# Mutations in a helical minibinder against an X8 domain-containing protein

The binder covers a surface formed by the N-terminal helix of an X8 domain-containing protein from Pentapetalae and by neighboring strands, loops and a second helix. The binder itself is an 80-residue chain with three helices.

Target sequence: MMTKSIGSMLIFLFLYLNAGGHLKFANGTATWCVAKFSASEIELNANIEYACKMLGDCKIIEAGGSCFYPNTPLNHASVVMNQYYAKNGRNDWDCYFSGSALIVITDPSYGNCKYA

Starting binder: MEELKKEVMERFEKVVKKINKAKKNKDFFNSAYYKIALLELEDILYEYLNKEESKDPEFLKFLKSIADKIEELKEELLSQ

The two are predicted to dock like this:
Amino acid sequence: MMTKSIGSMLIFLFLYLNAGGHLKFANGTATWCVAKFSASEIELNANIEYACKMLGDCKIIEAGGSCFYPNTPLNHASVVMNQYYAKNGRNDWDCYFSGSALIVITDPSYGNCKYA
Amino acid sequence: MEELKKEVMERFEKVVKKINKAKKNKDFFNSAYYKIALLELEDILYEYLNKEESKDPEFLKFLKSIADKIEELKEELLSQ
């Protein structure tokens, strides 16, 4: 059985329809900026420092914040990088972070942690 | 074409290698952590779907096989 689940067909179709000019209905699609999973911890910590400075606070990723868990640089960086991206208008350059970030079209929110 | 397939596999496997390393070393990693990893894998797929080469049926079939691998990982990491 080459395709194992309906899930893989749905995600593939979603990405296909939004890609490459195939249907060009991606114009209203919400976007988020997330950290690359492959990014180094040094990059992630630098991104946290930068984004928090520019935002003026980072309570959402501090103890008691809705995005504190999981308590990893990866999660914390991803949340605040997106917060910065959203605050600055969601322009492609707002998600550059020296190449350590991705613009995604799937909502990265989880549990009580809502990405901006 | 084969160069692009090799490129995709190298990037995909780099992420998978890091997932596997995290699985061996963790009790504090959870589904939210792996969701970020799965998003990077989906982005790799999306990037190549945006290329002109995705009009080639053979390459599109290859990319579909990548989507199958991502879904298998997602079921392993998140639904259990």
């Amino acid at each position: 059985m080459m395709t194992k689940s309906i899930g893989s067909m749905l995600i593939f179709l979603f990405l296909y329809l939004n890609a490459g000019g195939h249907l060009k209905f991606a114009n209203g699609t919400a976007t988020w900026c997330v950290a690359k999973f492959s990014a180094s911890e040094i990059e992630l910590n630098a991104n946290i420092e930068y984004a928090c400075k520019m935002l003026g606070d980072c309570k959402i990723i501090e103890a008691g914040g809705s995005c504190f868990y999981p308590n990893t640089p990866l999660n914390h960086a991803s949340v605040v990088m997106n917060q910065y991206y959203a605050k600055n208008g969601r322009n492609d350059w707002d998600c550059y972070f020296s190449g350590s970030a991705l613009i995604v079209i799937t909502d990265p929110s989880y549990g009580n942690c809502k990405y901006a | 074409m084969e160069e692009l397939k090799k490129e995709v596999m190298e990037r995909f496997e780099k992420v998978v290698k890091k997932i596997n390393k995290a699985k061996k070393n963790k009790d504090f990693f959870n589904s939210a952590y792996y969701k970020i990893a799965l998003l990077e894998l989906e982005d790799i797929l999306y990037e190549y779907l945006n290329k002109e080469e995705s009009k080639d049926p053979e390459f599109l079939k290859f990319l579909k096989s990548i989507a199958d691998k991502i879904e298998e990982l997602k079921e392993e990491l998140l639904s259990q």

All structures and effects on binding are computed estimates that have not been tested experimentally. Each variant is built on and compared with the incumbent, the best design so far. Mutations are always in the binder.

## The three binder helices

The first variant combines K64N and E71H in helix 3, where Lys64 touches target Met9 and Phe12, and Glu71 touches target Gly7 and Ser8. Predicted binding is essentially unchanged, so the starting design stays. The pose shifts and neither new residue keeps a steady contact, suggesting that these contacts are dispensable.

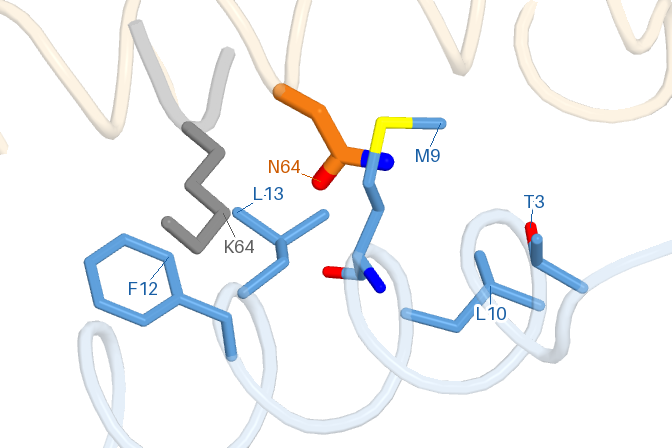
K64N near target Met9 and Phe12, with the old side chain gray, the new one orange and target residues blue. The close-ups each come from a single predicted structure, whose polar contacts are dashed; a bond that most other predictions lack is treated as absent in the text.

V15I in helix 1 and A37L in helix 2 enlarge two residues that rest against target Phe37. The pair is predicted to weaken binding greatly and is discarded. No reliable pose emerges, so crowding around the aromatic ring is only a possible explanation.

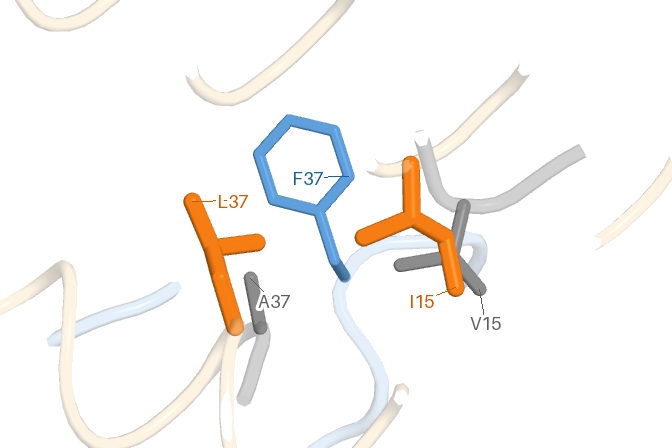
V15I and A37L beside target Phe37.

A32P, E40M and L49V all lie in helix 2. Ala32 touches target Pro70 and Tyr110, Glu40 hydrogen-bonds to target Phe37 and Ser38, and Leu49 meets target Phe12, Leu15 and Tyr16. The modelled interaction gets much weaker, and the variant is dropped. The binder cannot be placed with confidence. Methionine cannot reproduce glutamate's hydrogen bonds and proline may distort the helix, but neither effect is isolated.

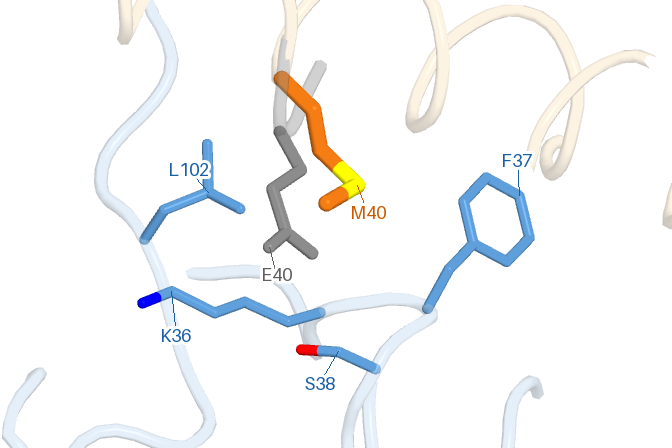
E40M with target Lys36, Phe37, Ser38 and Leu102.

Y33I and D43S, also in helix 2, replace a tyrosine lying against target Phe37 and Leu74 and an aspartate against target Leu102. Binding is predicted to strengthen, and this variant becomes the incumbent. Ile33 contacts target Pro70 and Leu74, while Ser43 only grazes Leu102. A compact aliphatic group may fit this nonpolar patch better, and removing a charge beside leucine may also help.

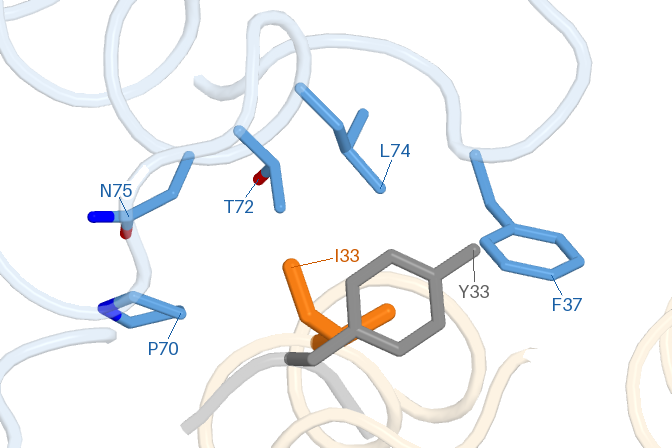
Y33I among target Phe37, Pro70, Leu74 and Asn75.

L49A and N50I alter the end of helix 2, where Leu49 meets the target's N-terminal helix and Asn50 touches target Ala19 and hydrogen-bonds to the Gly20 backbone. Predicted binding holds level, and the incumbent remains. Both positions lose steady contact, but the shifted pose brings binder Val15 and Ile33 against target Phe37, perhaps compensating.

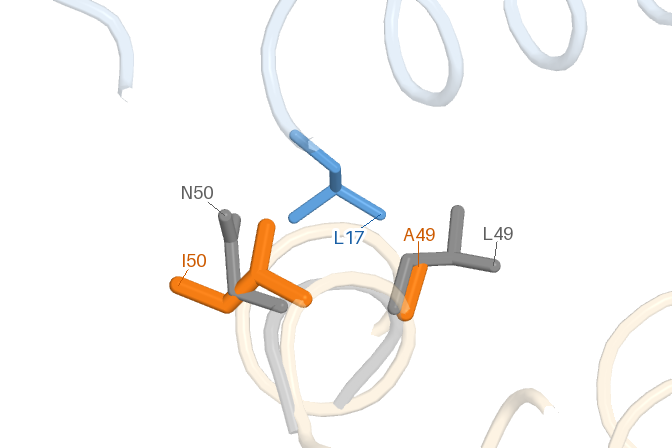
L49A and N50I near target Leu17, with the old binder overlaid on the new pose.

## The target's Phe37 loop and N-terminal helix

R11W in helix 1 accompanies I36L and A37I in helix 2. Arg11 has no steady partner, Ile36 touches target Phe37 and Leu74, and Ala37 touches Phe37. Together they are predicted to strengthen binding greatly, and all are carried forward. Trp11 reaches target Lys36 and Leu102, Leu36 meets target Val34 and Leu74, and Ile37 stays against Phe37. In the shifted pose, binder Lys18 hydrogen-bonds to the backbone of target Phe37 and Ala39. Greater burial of nonpolar surface is a likely contributor, although no single mutation can be credited.

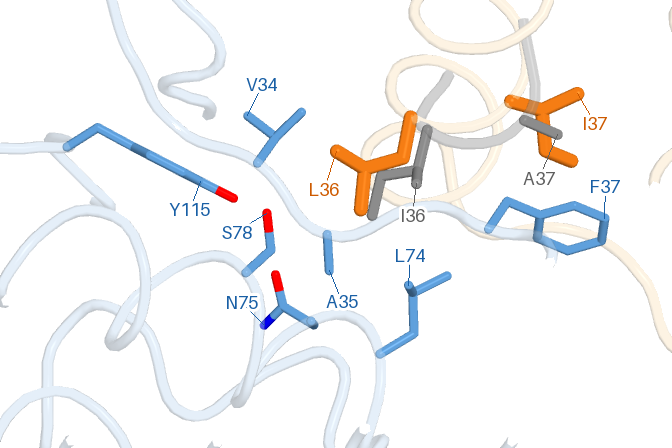
I36L and A37I with target Val34, Phe37 and Leu74.

I19V shortens a helix 1 residue touching target Phe37, and L60I changes a helix 3 residue that brushes target Ile11. The modelled interaction becomes far weaker, and both are set aside. Val19 loses its contact, Ile60 meets target Phe14, and binder Trp11 leaves its partners as the pose moves. Valine may be too short to help enclose Phe37.

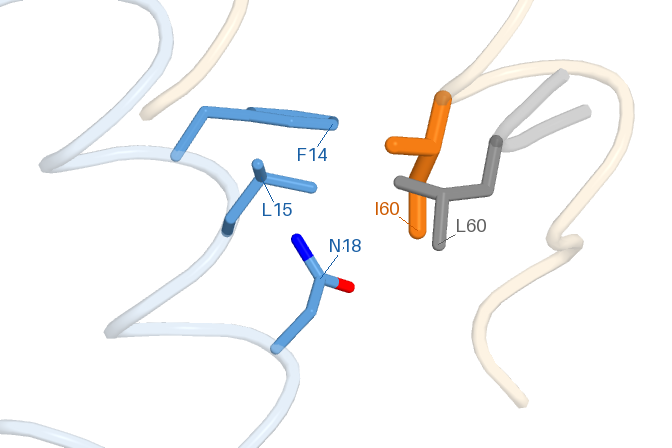
L60I near target Phe14, Leu15 and Asn18, with the old binder overlaid on the new pose.

K14L changes a helix 1 residue beside target Ser38, and A67N a helix 3 residue just within reach of target Ile11. Predicted binding is about the same, so neither is kept. Leu14 retains the Ser38 contact, while Asn67 hydrogen-bonds to target Ser8 and touches Phe12. An exposed hydrogen bond may gain little over one to water.

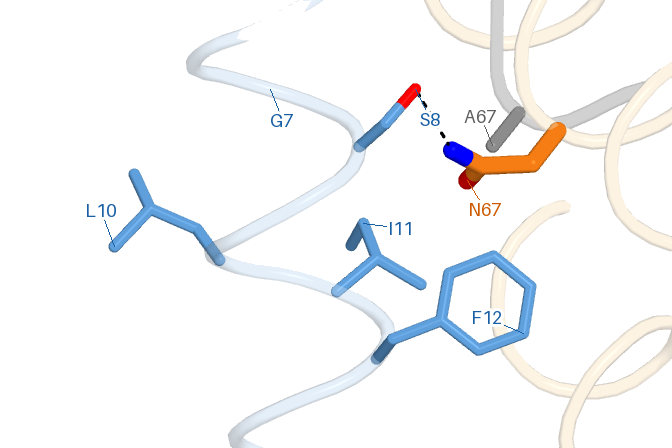
A67N beside target Ser8, Ile11 and Phe12.

F29Y adds a hydroxyl to a loop residue touching target Phe37, while D68E lengthens a helix 3 residue with no steady partner in this comparison. The variant is predicted to weaken binding and is not adopted. The pose shifts, Tyr29 loses its contact and Glu68 only skims target Ser8. The hydroxyl may be poorly suited to the nonpolar cluster.

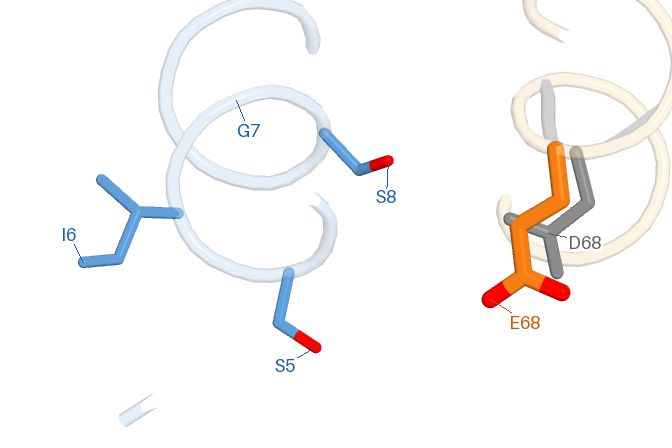
D68E near target Ser5, Gly7 and Ser8.

I37V and E42V change helix 2 residues that contact target Phe37 and Phe14, respectively. The modelled interaction is comparable, leaving the incumbent in place. Val37 still meets Phe37, and Val42 touches target Phe14 and Leu15. Position 37 appears to accept either β-branched hydrophobic residue.

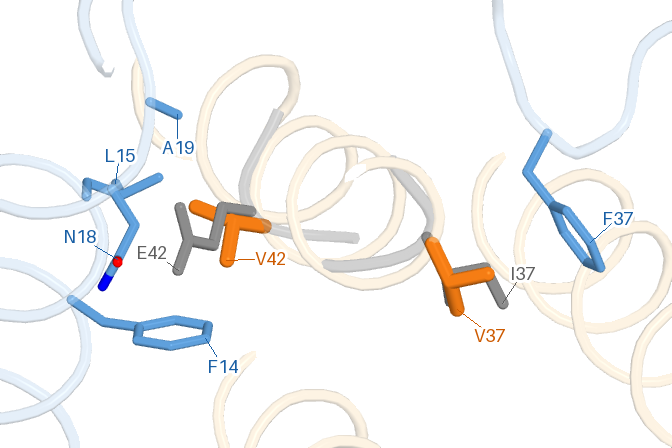
I37V and E42V with target Phe37, Phe14 and Leu15.

## The binder loop, helix 2 and helix 3

N30P, L36F and A67K come next. Loop residue Asn30 touches target Pro70, Leu36 meets target Val34 and Leu74, and Ala67 grazes target Ile11. Predicted binding weakens sharply, and the set is discarded. Pro30 and Lys67 make no steady contact, while Phe36 meets target Phe37, Leu74 and Ser78. Its larger ring may displace the binder, whose Trp11 loses both partners.

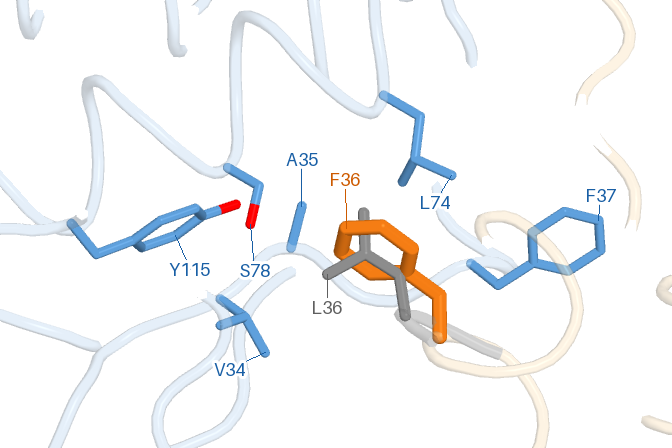
L36F among target Val34, Phe37, Leu74 and Ser78.

L60Y and E71D alter helix 3, where Leu60 brushes target Ile11 and Glu71 has no steady partner. Little changes in predicted binding, and the incumbent stands. Tyr60 makes no lasting contact, and Asp71 hydrogen-bonds to target Ser8, again without evident benefit.

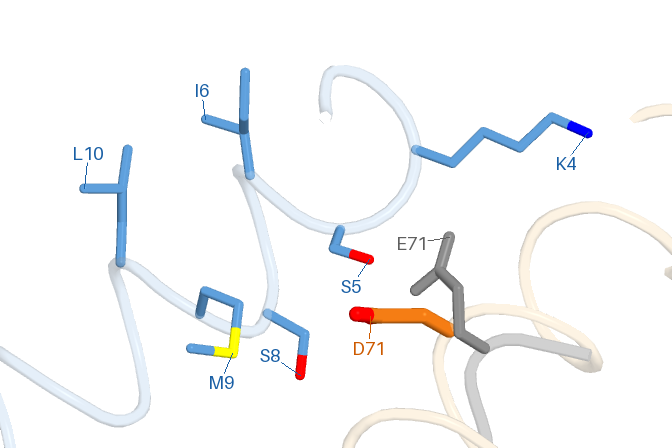
E71D near target Lys4, Ser5 and Ser8.

D27E and N30H lie in the loop before helix 2, where Asp27 has no steady contact and Asn30 touches target Pro70. The modelled interaction gets stronger, making this the new incumbent. Glu27 remains unengaged, but His30 contacts both Pro70 and target Tyr110. A flat imidazole plausibly suits these two rings, though the pose also shifts and the mutations are not separated.

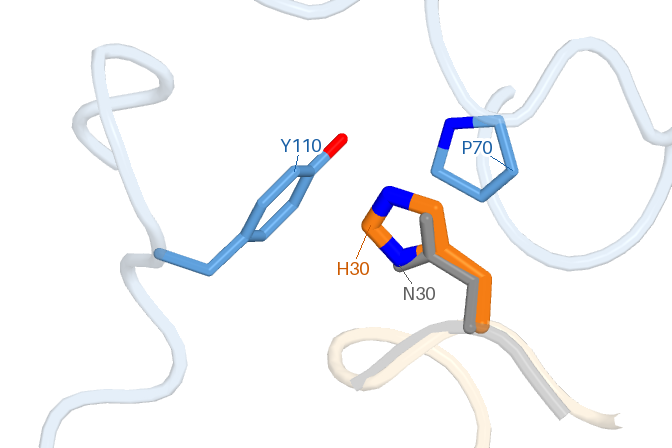
N30H with target Pro70 and Tyr110.

H30P replaces that histidine, and E75K reverses the charge of a helix 3 residue that grazes target Lys4. Binding is predicted to stay similar, and neither is retained. Pro30 keeps only Pro70, and Lys75 has no steady partner. The Tyr110 contact therefore seems inessential, and proline here is unlikely to explain the earlier loss with N30P by itself.

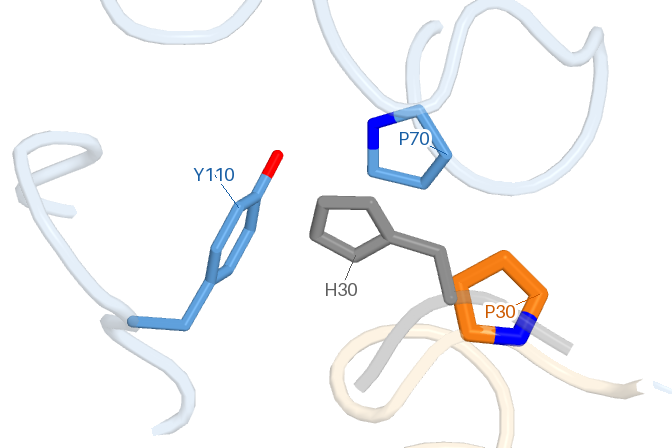
H30P with target Pro70 and Tyr110.

## Helix 1 and the surrounding contacts

V15P and E75G replace a valine touching target Phe37 and the glutamate near target Lys4. They are predicted to weaken binding substantially and are dropped. Pro15 still touches Phe37, Gly75 has no steady partner, and binder Lys14 loses target Ser38. Contacts explain little here, but both new residues tend to destabilize helices.

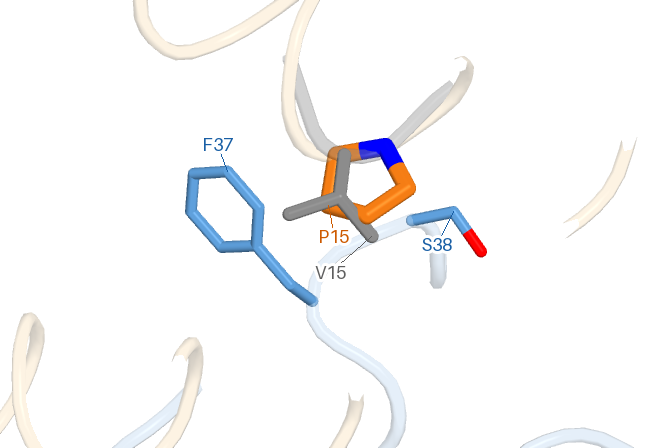
V15P beside target Phe37 and Ser38.

K18E, K64H and D68E form the next variant. Lys18 hydrogen-bonds to the backbone of target Phe37 and Ala39, Lys64 brushes target Ser8 and Phe12, and Asp68 here hydrogen-bonds to Ser8. The modelled interaction gets weaker, so the incumbent stays. His64 touches target Met9 and Phe12, and Glu68 skims target Ser5 and Ser8. Glu18 touches Phe37 and Ser38 but loses the hydrogen bonds, probably because a carboxylate cannot donate to backbone carbonyls.

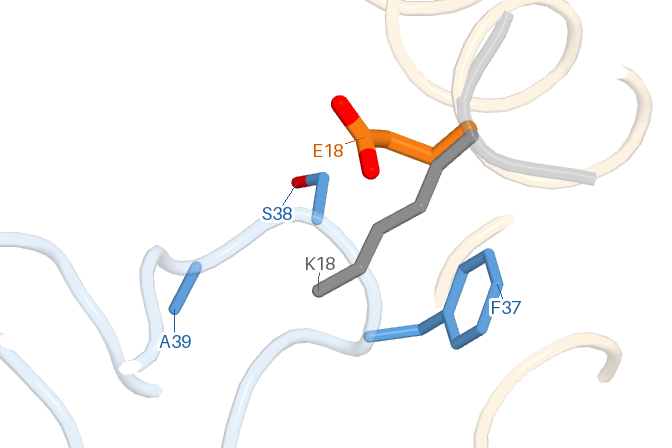
K18E with target Phe37, Ser38 and Ala39.

L49M and D68E change the leucine against target Phe12, Leu15 and Tyr16 and the aspartate bonded to target Ser8. Predicted binding hardly moves, and the pair is not kept. Neither replacement has a steady contact. This tolerance suggests that the partner mutations account for the earlier losses involving D68E.

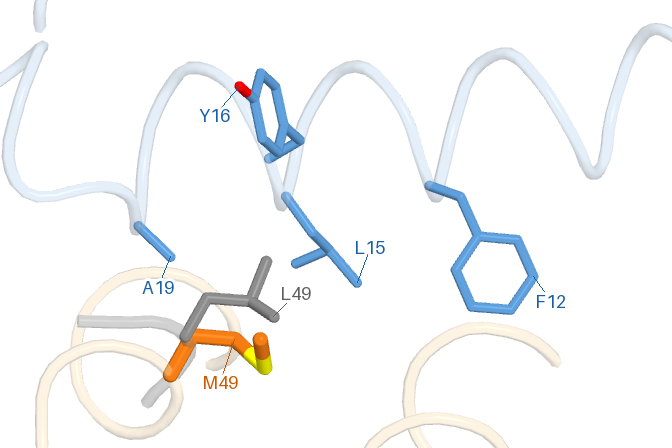
L49M near target Phe12, Leu15 and Tyr16.

I19R and E40Q alter the isoleucine against target Phe37 and the glutamate that hydrogen-bonds to Phe37 and Ser38 while touching target Lys36 and Leu102. Predicted binding becomes much weaker, and the variant is discarded. Arg19 loses contact, Gln40 keeps the Phe37 hydrogen bond but not those to Ser38, and binder Trp11 disengages in the shifted pose. Either mutation could disrupt the fit around this loop.

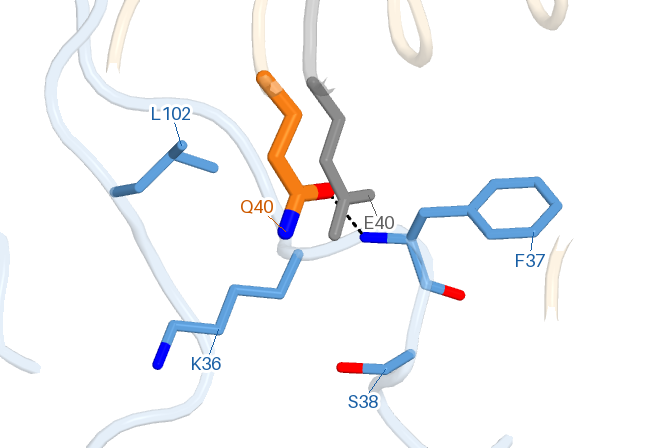
E40Q with target Lys36, Phe37, Ser38 and Leu102.

K18R and I37L replace the backbone-bonded lysine and an isoleucine, both touching target Phe37. The pair is predicted to weaken binding greatly and is not adopted. Both still touch Phe37, but the pose moves, Arg18 lacks the hydrogen bonds and binder Trp11 loses target Lys36. Side-chain shape appears to matter even when charge and hydrophobicity are preserved.

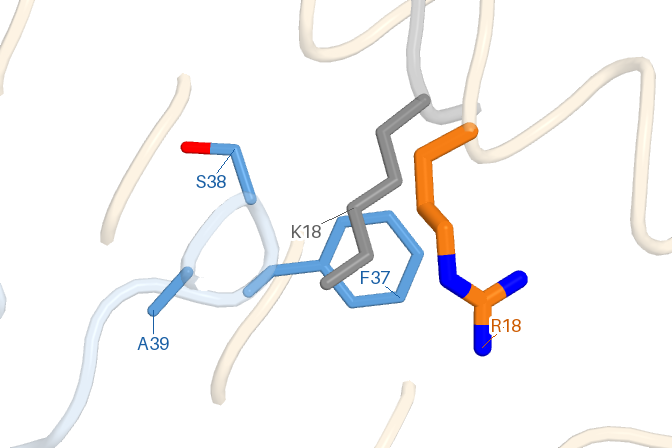
K18R with target Phe37, Ser38 and Ala39.

## The resulting complex

The best design carries R11W, D27E, N30H, Y33I, I36L, A37I and D43S. It has a confidently modelled interface and is predicted to bind far more strongly than the starting design.

Final binder: MEELKKEVMEWFEKVVKKINKAKKNKEFFHSAIYKLILLELESILYEYLNKEESKDPEFLKFLKSIADKIEELKEELLSQ

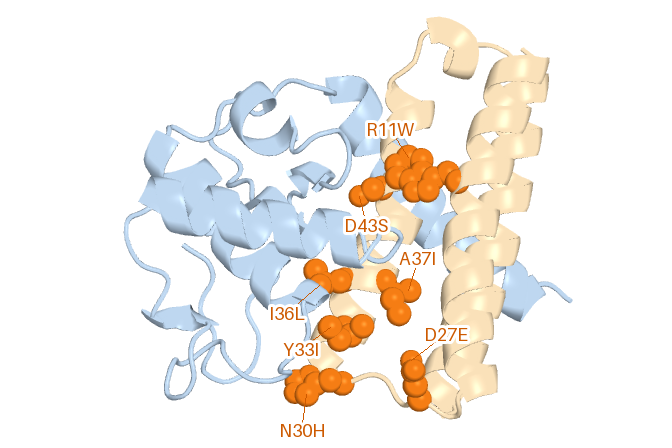
The final complex, with the target pale blue, the binder pale orange and side chains that differ from the start as orange spheres.

## What the target favors

The predictions favor a nonpolar enclosure for target Phe37, formed by binder Val15, Ile19, Phe29, Ile33 and isoleucine or valine at position 37. Binder Lys18 and Glu40 supply hydrogen bonds to the same target loop. Around this center, the favored arrangement places binder Trp11 against target Lys36 and Leu102, Leu36 against target Val34 and Leu74, a small neutral residue at 43, and histidine or proline at 30 against target Pro70. Contacts with the target's N-terminal helix appear more forgiving, and added hydrogen bonds to its Ser8 bring no predicted gain.

Because mutations come in groups, the cautions are inferences. The predictions disfavor replacing binder Val15, Lys18, Ile19 or Glu40, introducing tyrosine at 29, phenylalanine at 36 or leucine at 37, and placing proline within the binding helices.